The target is Activator of Hsp90 ATPase homologue 1/2-like C-terminal domain-containing protein, from Actinomycetes.

Target sequence: MSIRTITRAVDVAAPPERVWEVLFDDATYRQWTAEFMPGSHARTDWQEGSTARFLDPSGSGMLGRVVVARRPEVLEIEYDGLVSAGQDDTGSETAREYRGAKESYRLTRTPDGTHLAVAADTGEELHDDMSAAWDRALARVQELARTGAALTRPGPSTSPQGTTAP

Starting minibinder sequence: ERLSRRLARTLFRFLFRFFRGVGAALQAALEANGRESPPGETAEDIFLELTIDEIRQVVEAFPERQREIARRMFRRMEREN

Predicted starting complex, target first:
């Protein structure tokens, strides 16, 4: 499978700290990633060096590492393999096909909010469908950042896996 | 009847990459047939042993928007089989 990188950029009418919360706090992460697959969620603390598991409702999905985390400016993931039947798989032929794929988020403060740039490696045959899903997902990020639909106040323990620290 | 092992693996990889997994749809299809996931087997291992009709059930268990994409990928594999 040939790799092709999708790049997208949108302007979000919220400061980078808020956009970071929308992207990576559990409640809002589930909402915008549902554009790829309903029930998508992540098990990670989003800290640099941490393992991250990106899962569907069955607990199957992708295994990765947070290789850069500089809140609220940069988050970068490198994929290592799969999660299947509750087990990490880095050695199978299928896992090796995904190993090394990257996904990055870059947030730049602007006078009117945030410029959000996303780059995600995908397969050539999936490029058009995945690009359309990213467009819908980023529109959802824009909406969530303005409405605060999943927002709980920073500091209370109502956010399942989110971090409120800059 | 089955897809060739090569085509079944190709289909699994398209679905897995696009949706970051096929586990929910596979689980739903297994449950609809009164089956449980074998312990210790990966979703890929289970998928590779499915008949074409069982794979069709997995495809139809995807949510509506995702289902059309999964159907497109499945029809391609069927034609190549």
């Amino acid at each position: 499978m040939s790799i092709r990188t999708i790049t997208r950029a949108v302007d979000v009418a919220a400061p980078p700290e808020r956009v970071w919360e929308v992207l990576f706090d559990d409640a809002t992460y589930r909402q915008w990633t549902a554009e790829f697959m309903p029930g998508s969620h992540a098990r990670t603390d989003w800290q640099e060096g941490s393992t991250a598991r990106f899962l569907d409702p069955s607990g199957s999905g992708m295994l990765g590492r947070v290789v850069v985390a500089r809140r609220p400016e940069v988050l970068e993931i490198e994929y290592d393999g799969l999660v299947s039947a509750g087990q990490d798989d880095t050695g199978s032929e299928t896992a090796r096909e995904y190993r090394g794929a990257k996904e990055s988020y870059r947030l730049t403060r602007t006078p009117d909010g945030t410029h959000l740039a996303v780059a995600a490696d995908t397969g050539e045959e999936l490029h058009d469908d995945m690009s359309a899903a990213w467009d819908r997902a980023l529109a959802r990020v824009q909406e969530l950042a303005r409405t605060g639909a999943a927002l709980t106040r920073p500091g209370p323990s109502t956010s399942p896996q989110g971090t409120t620290a800059p | 009847e089955r897809l060739s092992r090569r085509l079944a693996r190709t289909l699994f990889r398209f679905l897995f990459r696009f949706f970051r997994g096929v586990g929910a749809a596979l689980q739903a299809a297994l449950e609809a047939n009164g089956r449980e996931s074998p312990p210790g087997e990966t979703a890929e291992d289970i998928f590779l042993e499915l008949t074409i009709d069982e794979i069709r059930q997995v495809v139809e268990a995807f949510p509506e928007r995702q289902r059309e994409i999964a159907r497109r990928m499945f029809r391609r594999m069927e034609r190549e089989n």

Every structure and binding outcome described here is computed rather than measured.

## Step 1: F18A

F18A, in the binder's first helix, ranks higher than the start and becomes the running best. Phenylalanine lies against target L126, D129 and M130, whereas alanine reaches only L126. Binder F14 also shifts from target M1 and E125 onto L126, so removing the ring may let the helix settle more comfortably.

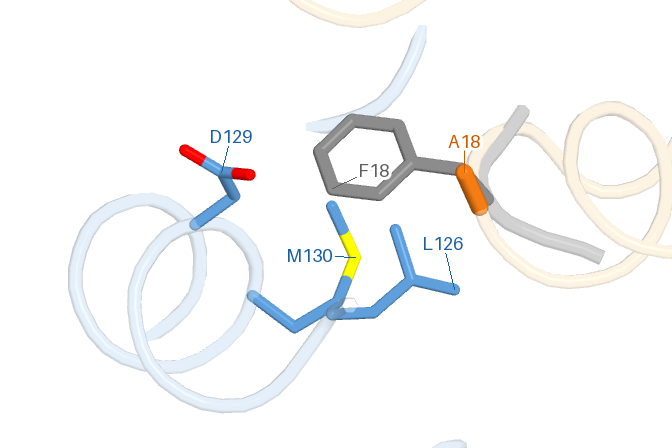
F18A beside target L126, D129 and M130, with the old side chain gray, the new one orange and target residues blue. Throughout, dashed lines are the polar contacts of just the one model drawn; the text follows the consensus of the predictions, so the two can differ.

## Step 2: Q66N

Q66N, in helix 5, is predicted to impair binding severely. Asparagine keeps the hydrogen bond to the backbone of target F36 but loses contact with target M37, while binder R65 leaves target R136. Making that bond with a shorter side chain may pull the helix out of position.

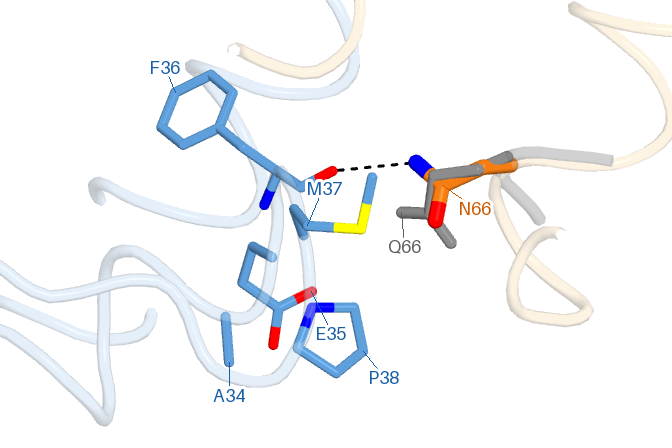
Q66N near target F36 and M37.

## Step 3: F12Y

With F12Y in helix 1, the design ranks lower. Phenylalanine grazes target T94, while tyrosine finds no lasting partner, and neighbouring binder R13 loses its salt bridge to target E93. The cost of the added hydroxyl may therefore be indirect.

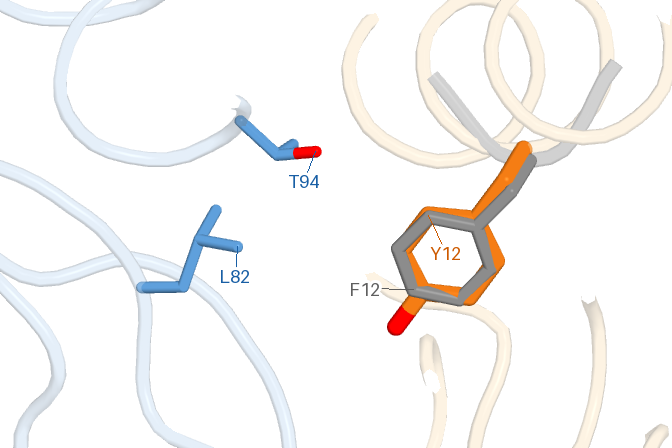
F12Y with target L82 and T94.

## Step 4: R13L+A18P

The helix 1 pair R13L+A18P ranks lower than the running best. Leucine still meets the target but gives up arginine's salt bridges to target E93 and E97 and its hydrogen bond to T94. Proline adds contact with target M130, yet tends to distort helices. Either mutation could be responsible.

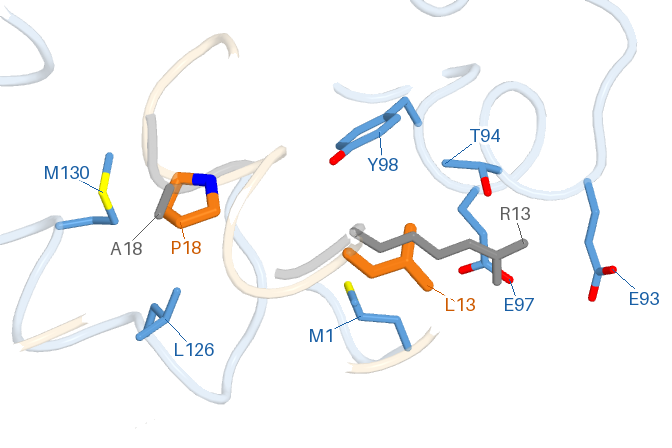
R13L+A18P among target E93, T94, E97, L126 and M130.

## Step 5: R65K+I69Y

Predicted binding is greatly impaired by R65K+I69Y in helix 5. Lysine preserves the salt bridge to target E35, and tyrosine touches target L126 as well as D129. Elsewhere, binder A24 loses a backbone hydrogen bond to target S58. These modest changes do not readily explain so large a drop.

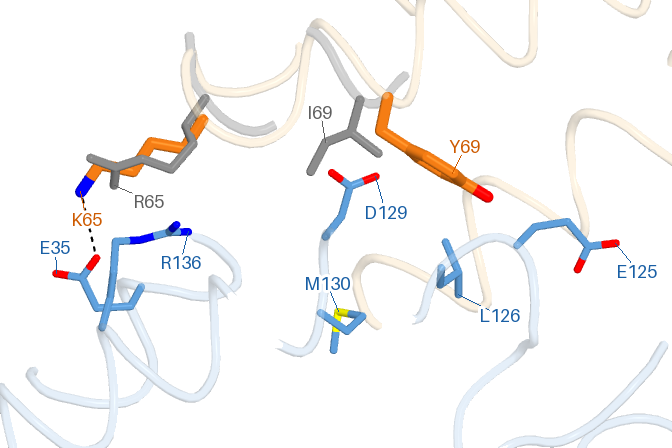
R65K+I69Y beside target E35, L126, D129 and R136.

## Step 6: F16V

F16V, in helix 1, leaves the ranking about the same, and F16 stays. Its ring spans target G61, M62, L82 and Y98, of which valine retains only Y98, while binder F12 settles against target T94. A smaller hydrophobic residue appears sufficient here, despite the ring's broad footprint.

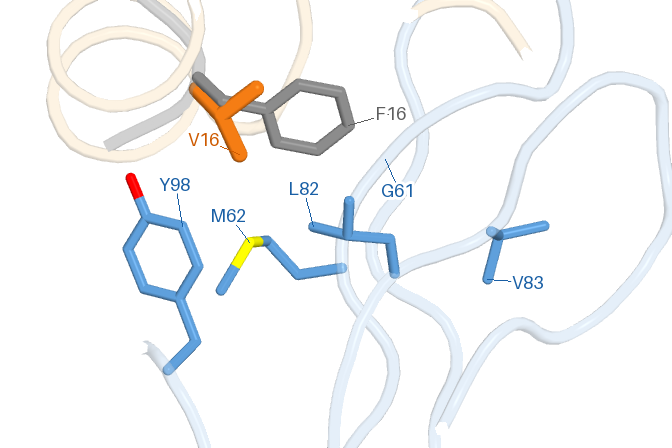
F16V with target G61, M62, L82 and Y98.

## Step 7: Q66E

The helix 5 variant Q66E ranks far lower. Glutamine contacts target M37 and hydrogen-bonds to the backbone of target F36, but the variant yields no reliable binding pose for comparison. Glutamate has a similar shape, so its negative charge or lack of a side-chain hydrogen-bond donor is the likely problem.

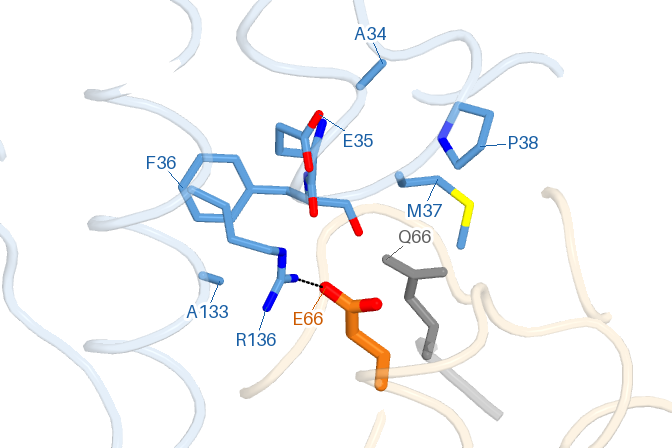
Q66E near target E35, F36 and M37.

## Step 8: G21R

G21R, in the loop after helix 1, is predicted to impair binding sharply. Glycine only brushes target D56. Arginine reaches target M37, S40, F54, L55 and D56 and hydrogen-bonds to the L55 backbone, while binder A24 loses target P57. The added contacts bring no net benefit, perhaps because this turn needs glycine's small size or flexibility.

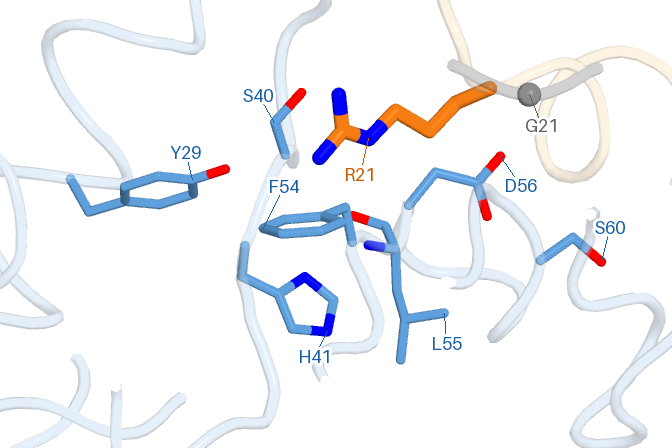
G21R among target S40, F54, L55 and D56.

## Step 9: G23R+E41M

Combining helix 2 and loop mutations, G23R+E41M ranks far lower. Binder G23 makes a backbone hydrogen bond to target D56, and binder E41 lightly touches target A85. The variant cannot be placed with confidence. Arginine may obstruct the close backbone approach, although its effect cannot be separated from methionine's.

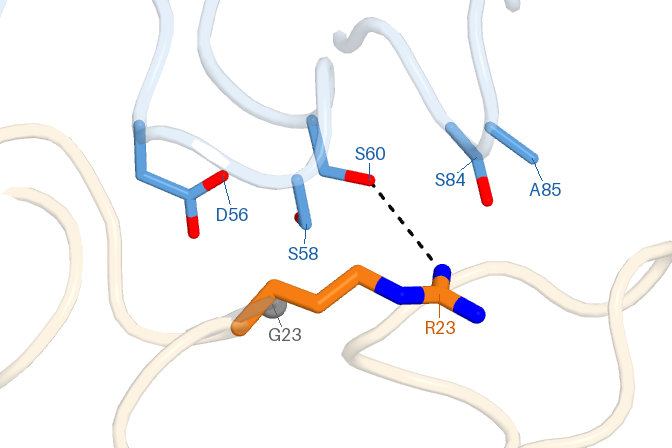
G23R with target D56, S58 and S60.

## Step 10: R65M+I69Y

R65M+I69Y, in helix 5, is predicted to impair binding heavily. No dependable pose emerges, but methionine cannot reproduce arginine's salt bridge to target E35, and tyrosine adds bulk where isoleucine meets target D129. This step shares both I69Y and the loss of R65 with step 5, so either could underlie the two results.

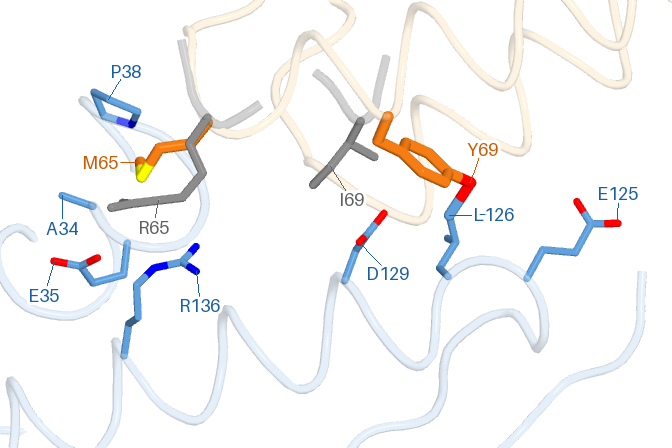
R65M+I69Y near target E35, D129 and R136.

## Step 11: F14K

Introducing F14K into helix 1 lowers the ranking. Hydrophobic contact with target L126 gives way to a salt bridge with target E125. A charged pair must compete with water, and this one probably does not repay the lost nonpolar packing.

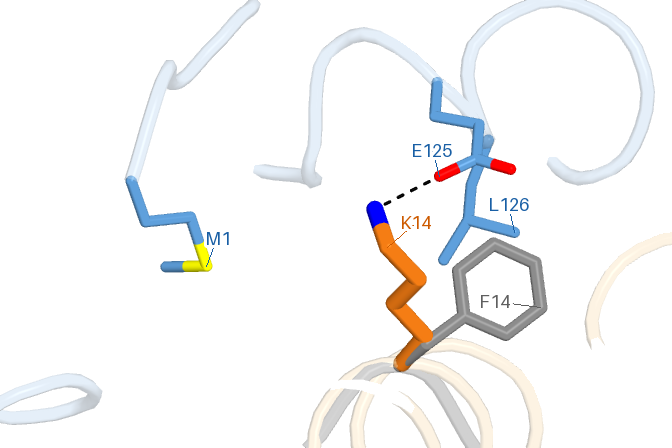
F14K beside target E125 and L126.

## Step 12: T42L

The loop mutation T42L leaves predicted binding essentially unchanged and is not kept. Threonine rests against target S84, whereas leucine only skims S84 and D89. Binder R13 also loses its packing against target E93, suggesting that neither contact is decisive.

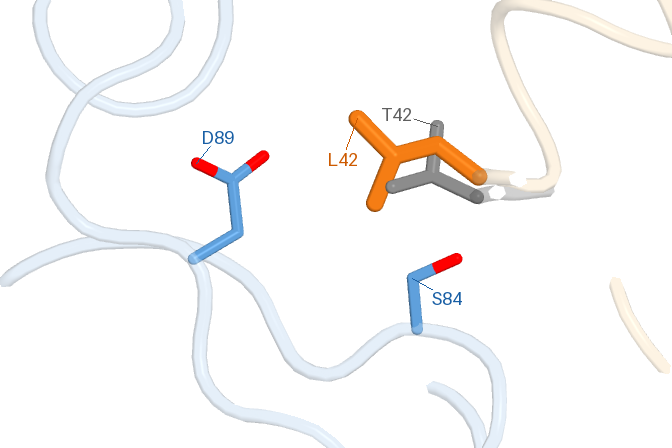
T42L with target S84 and D89.

## Step 13: S37W

S37W, in a binder loop, is predicted to improve binding and joins F18A in the running best. Serine has no stable target partner, but tryptophan reaches target S84 and A85, plausibly extending the interface with its broad ring. Other contacts rearrange and may contribute: binder R9, F12 and T42 gain target E93, L82 and D89, respectively, while binder R13, F16 and A24 lose some packing.

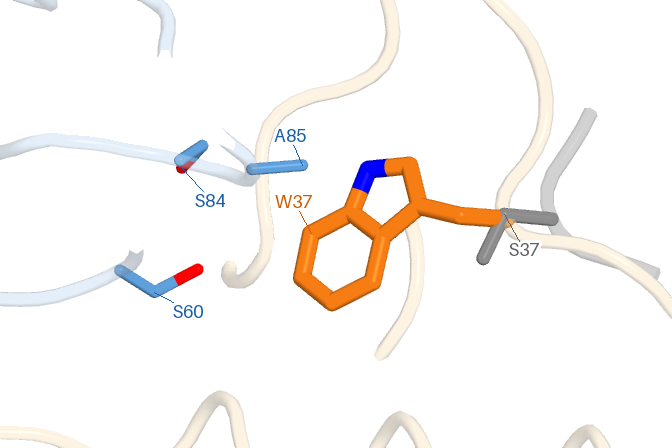
S37W beside target S84 and A85.

## Step 14: R20Q+R72V

R20Q+R72V, altering the loop after helix 1 along with helix 5, ranks far lower. Glutamine gives up R20's salt bridge to target E103 and its close fit against target F36 and M62. Valine loses R72's salt bridge to target D129, and binder F19 and F62 both leave target M37. Lost charge pairing is a likely cause, though neither mutation is tested alone.

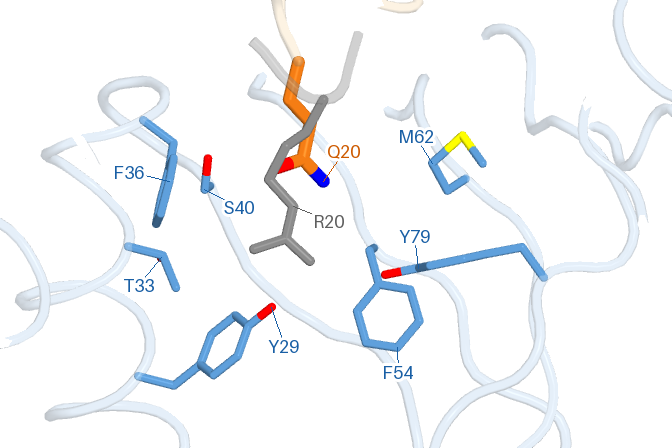
R20Q among target F36, F54 and M62.

## Step 15: R17G+T42I

R17G+T42I ranks about level with the running best and is set aside. In helix 1, glycine trades arginine's contacts with target M1 and L126 and its salt bridge to E97 for a backbone hydrogen bond to target Y98. In the loop, isoleucine touches target S84 in addition to D89. The effects may both be small, or they may cancel.

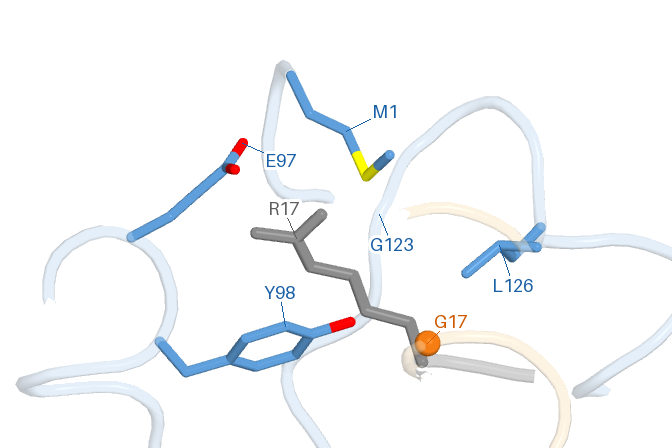
R17G with target M1, E97, Y98 and L126.

## Step 16: Q66E

Q66E, now in the design carrying S37W, again ranks far lower. Here the model shows glutamate losing the hydrogen bond to the target F36 backbone and only grazing target E35, F36 and R136. This supports a need for glutamine's amide, and repulsion from E35 may add to the cost.

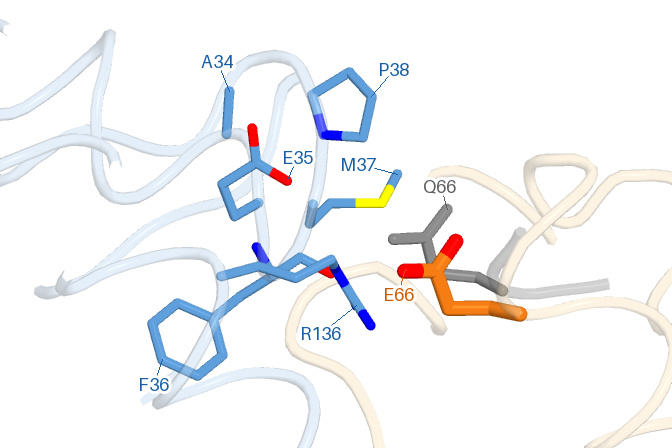
Q66E beside target E35, F36 and R136.

## Step 17: F14L+M73L

Together, F14L+M73L are predicted to improve binding, and both are carried forward. In helix 1, L14 keeps phenylalanine's contacts with target E125 and L126 and adds target M1. In helix 5, L73 reaches target L126, where methionine had no steady contact. The leucines may enclose this hydrophobic residue more snugly, but their separate contributions are unknown.

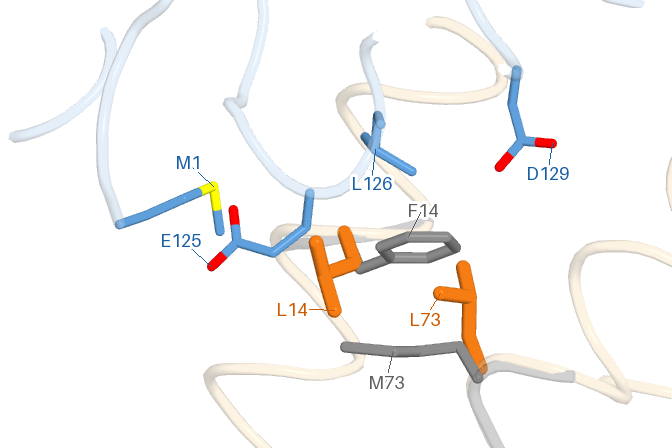
F14L+M73L around target M1, E125 and L126.

## The resulting design

The overall best is F14L+F18A+S37W+M73L, which ranks far higher than the start.

Final sequence: ERLSRRLARTLFRLLFRAFRGVGAALQAALEANGREWPPGETAEDIFLELTIDEIRQVVEAFPERQREIARRLFRRMEREN

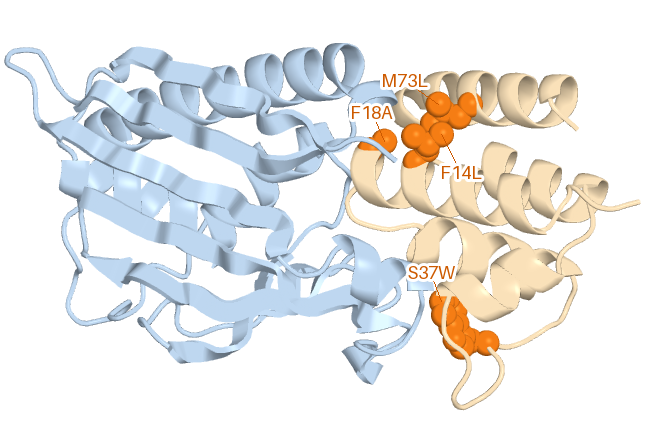
The final complex, with the target pale blue, the binder pale orange and side chains that differ from the start as orange spheres.

The predictions favor compact nonpolar side chains around target L126, supplied by binder L14, A18 and L73, and a large aromatic residue at binder position 37 against target S84 and A85. At position 66 they favor glutamine, whose length and amide both appear to matter beside the target F36 backbone.

They also favor retaining binder arginines opposite the target's acidic residues: R13 with E93 and E97, R20 with E103, R65 with E35, and R72 with D129. Glycines at binder positions 21 and 23 seem to suit the close approach to target D56. The evidence for these arginines and G23 comes only from paired mutations.

Binder positions 16 and 42 appear more tolerant. The predictions argue against tyrosine at 12, lysine at 14, arginine at 21, and asparagine or glutamate at 66, with less certain warnings against proline at 18 and tyrosine at 69.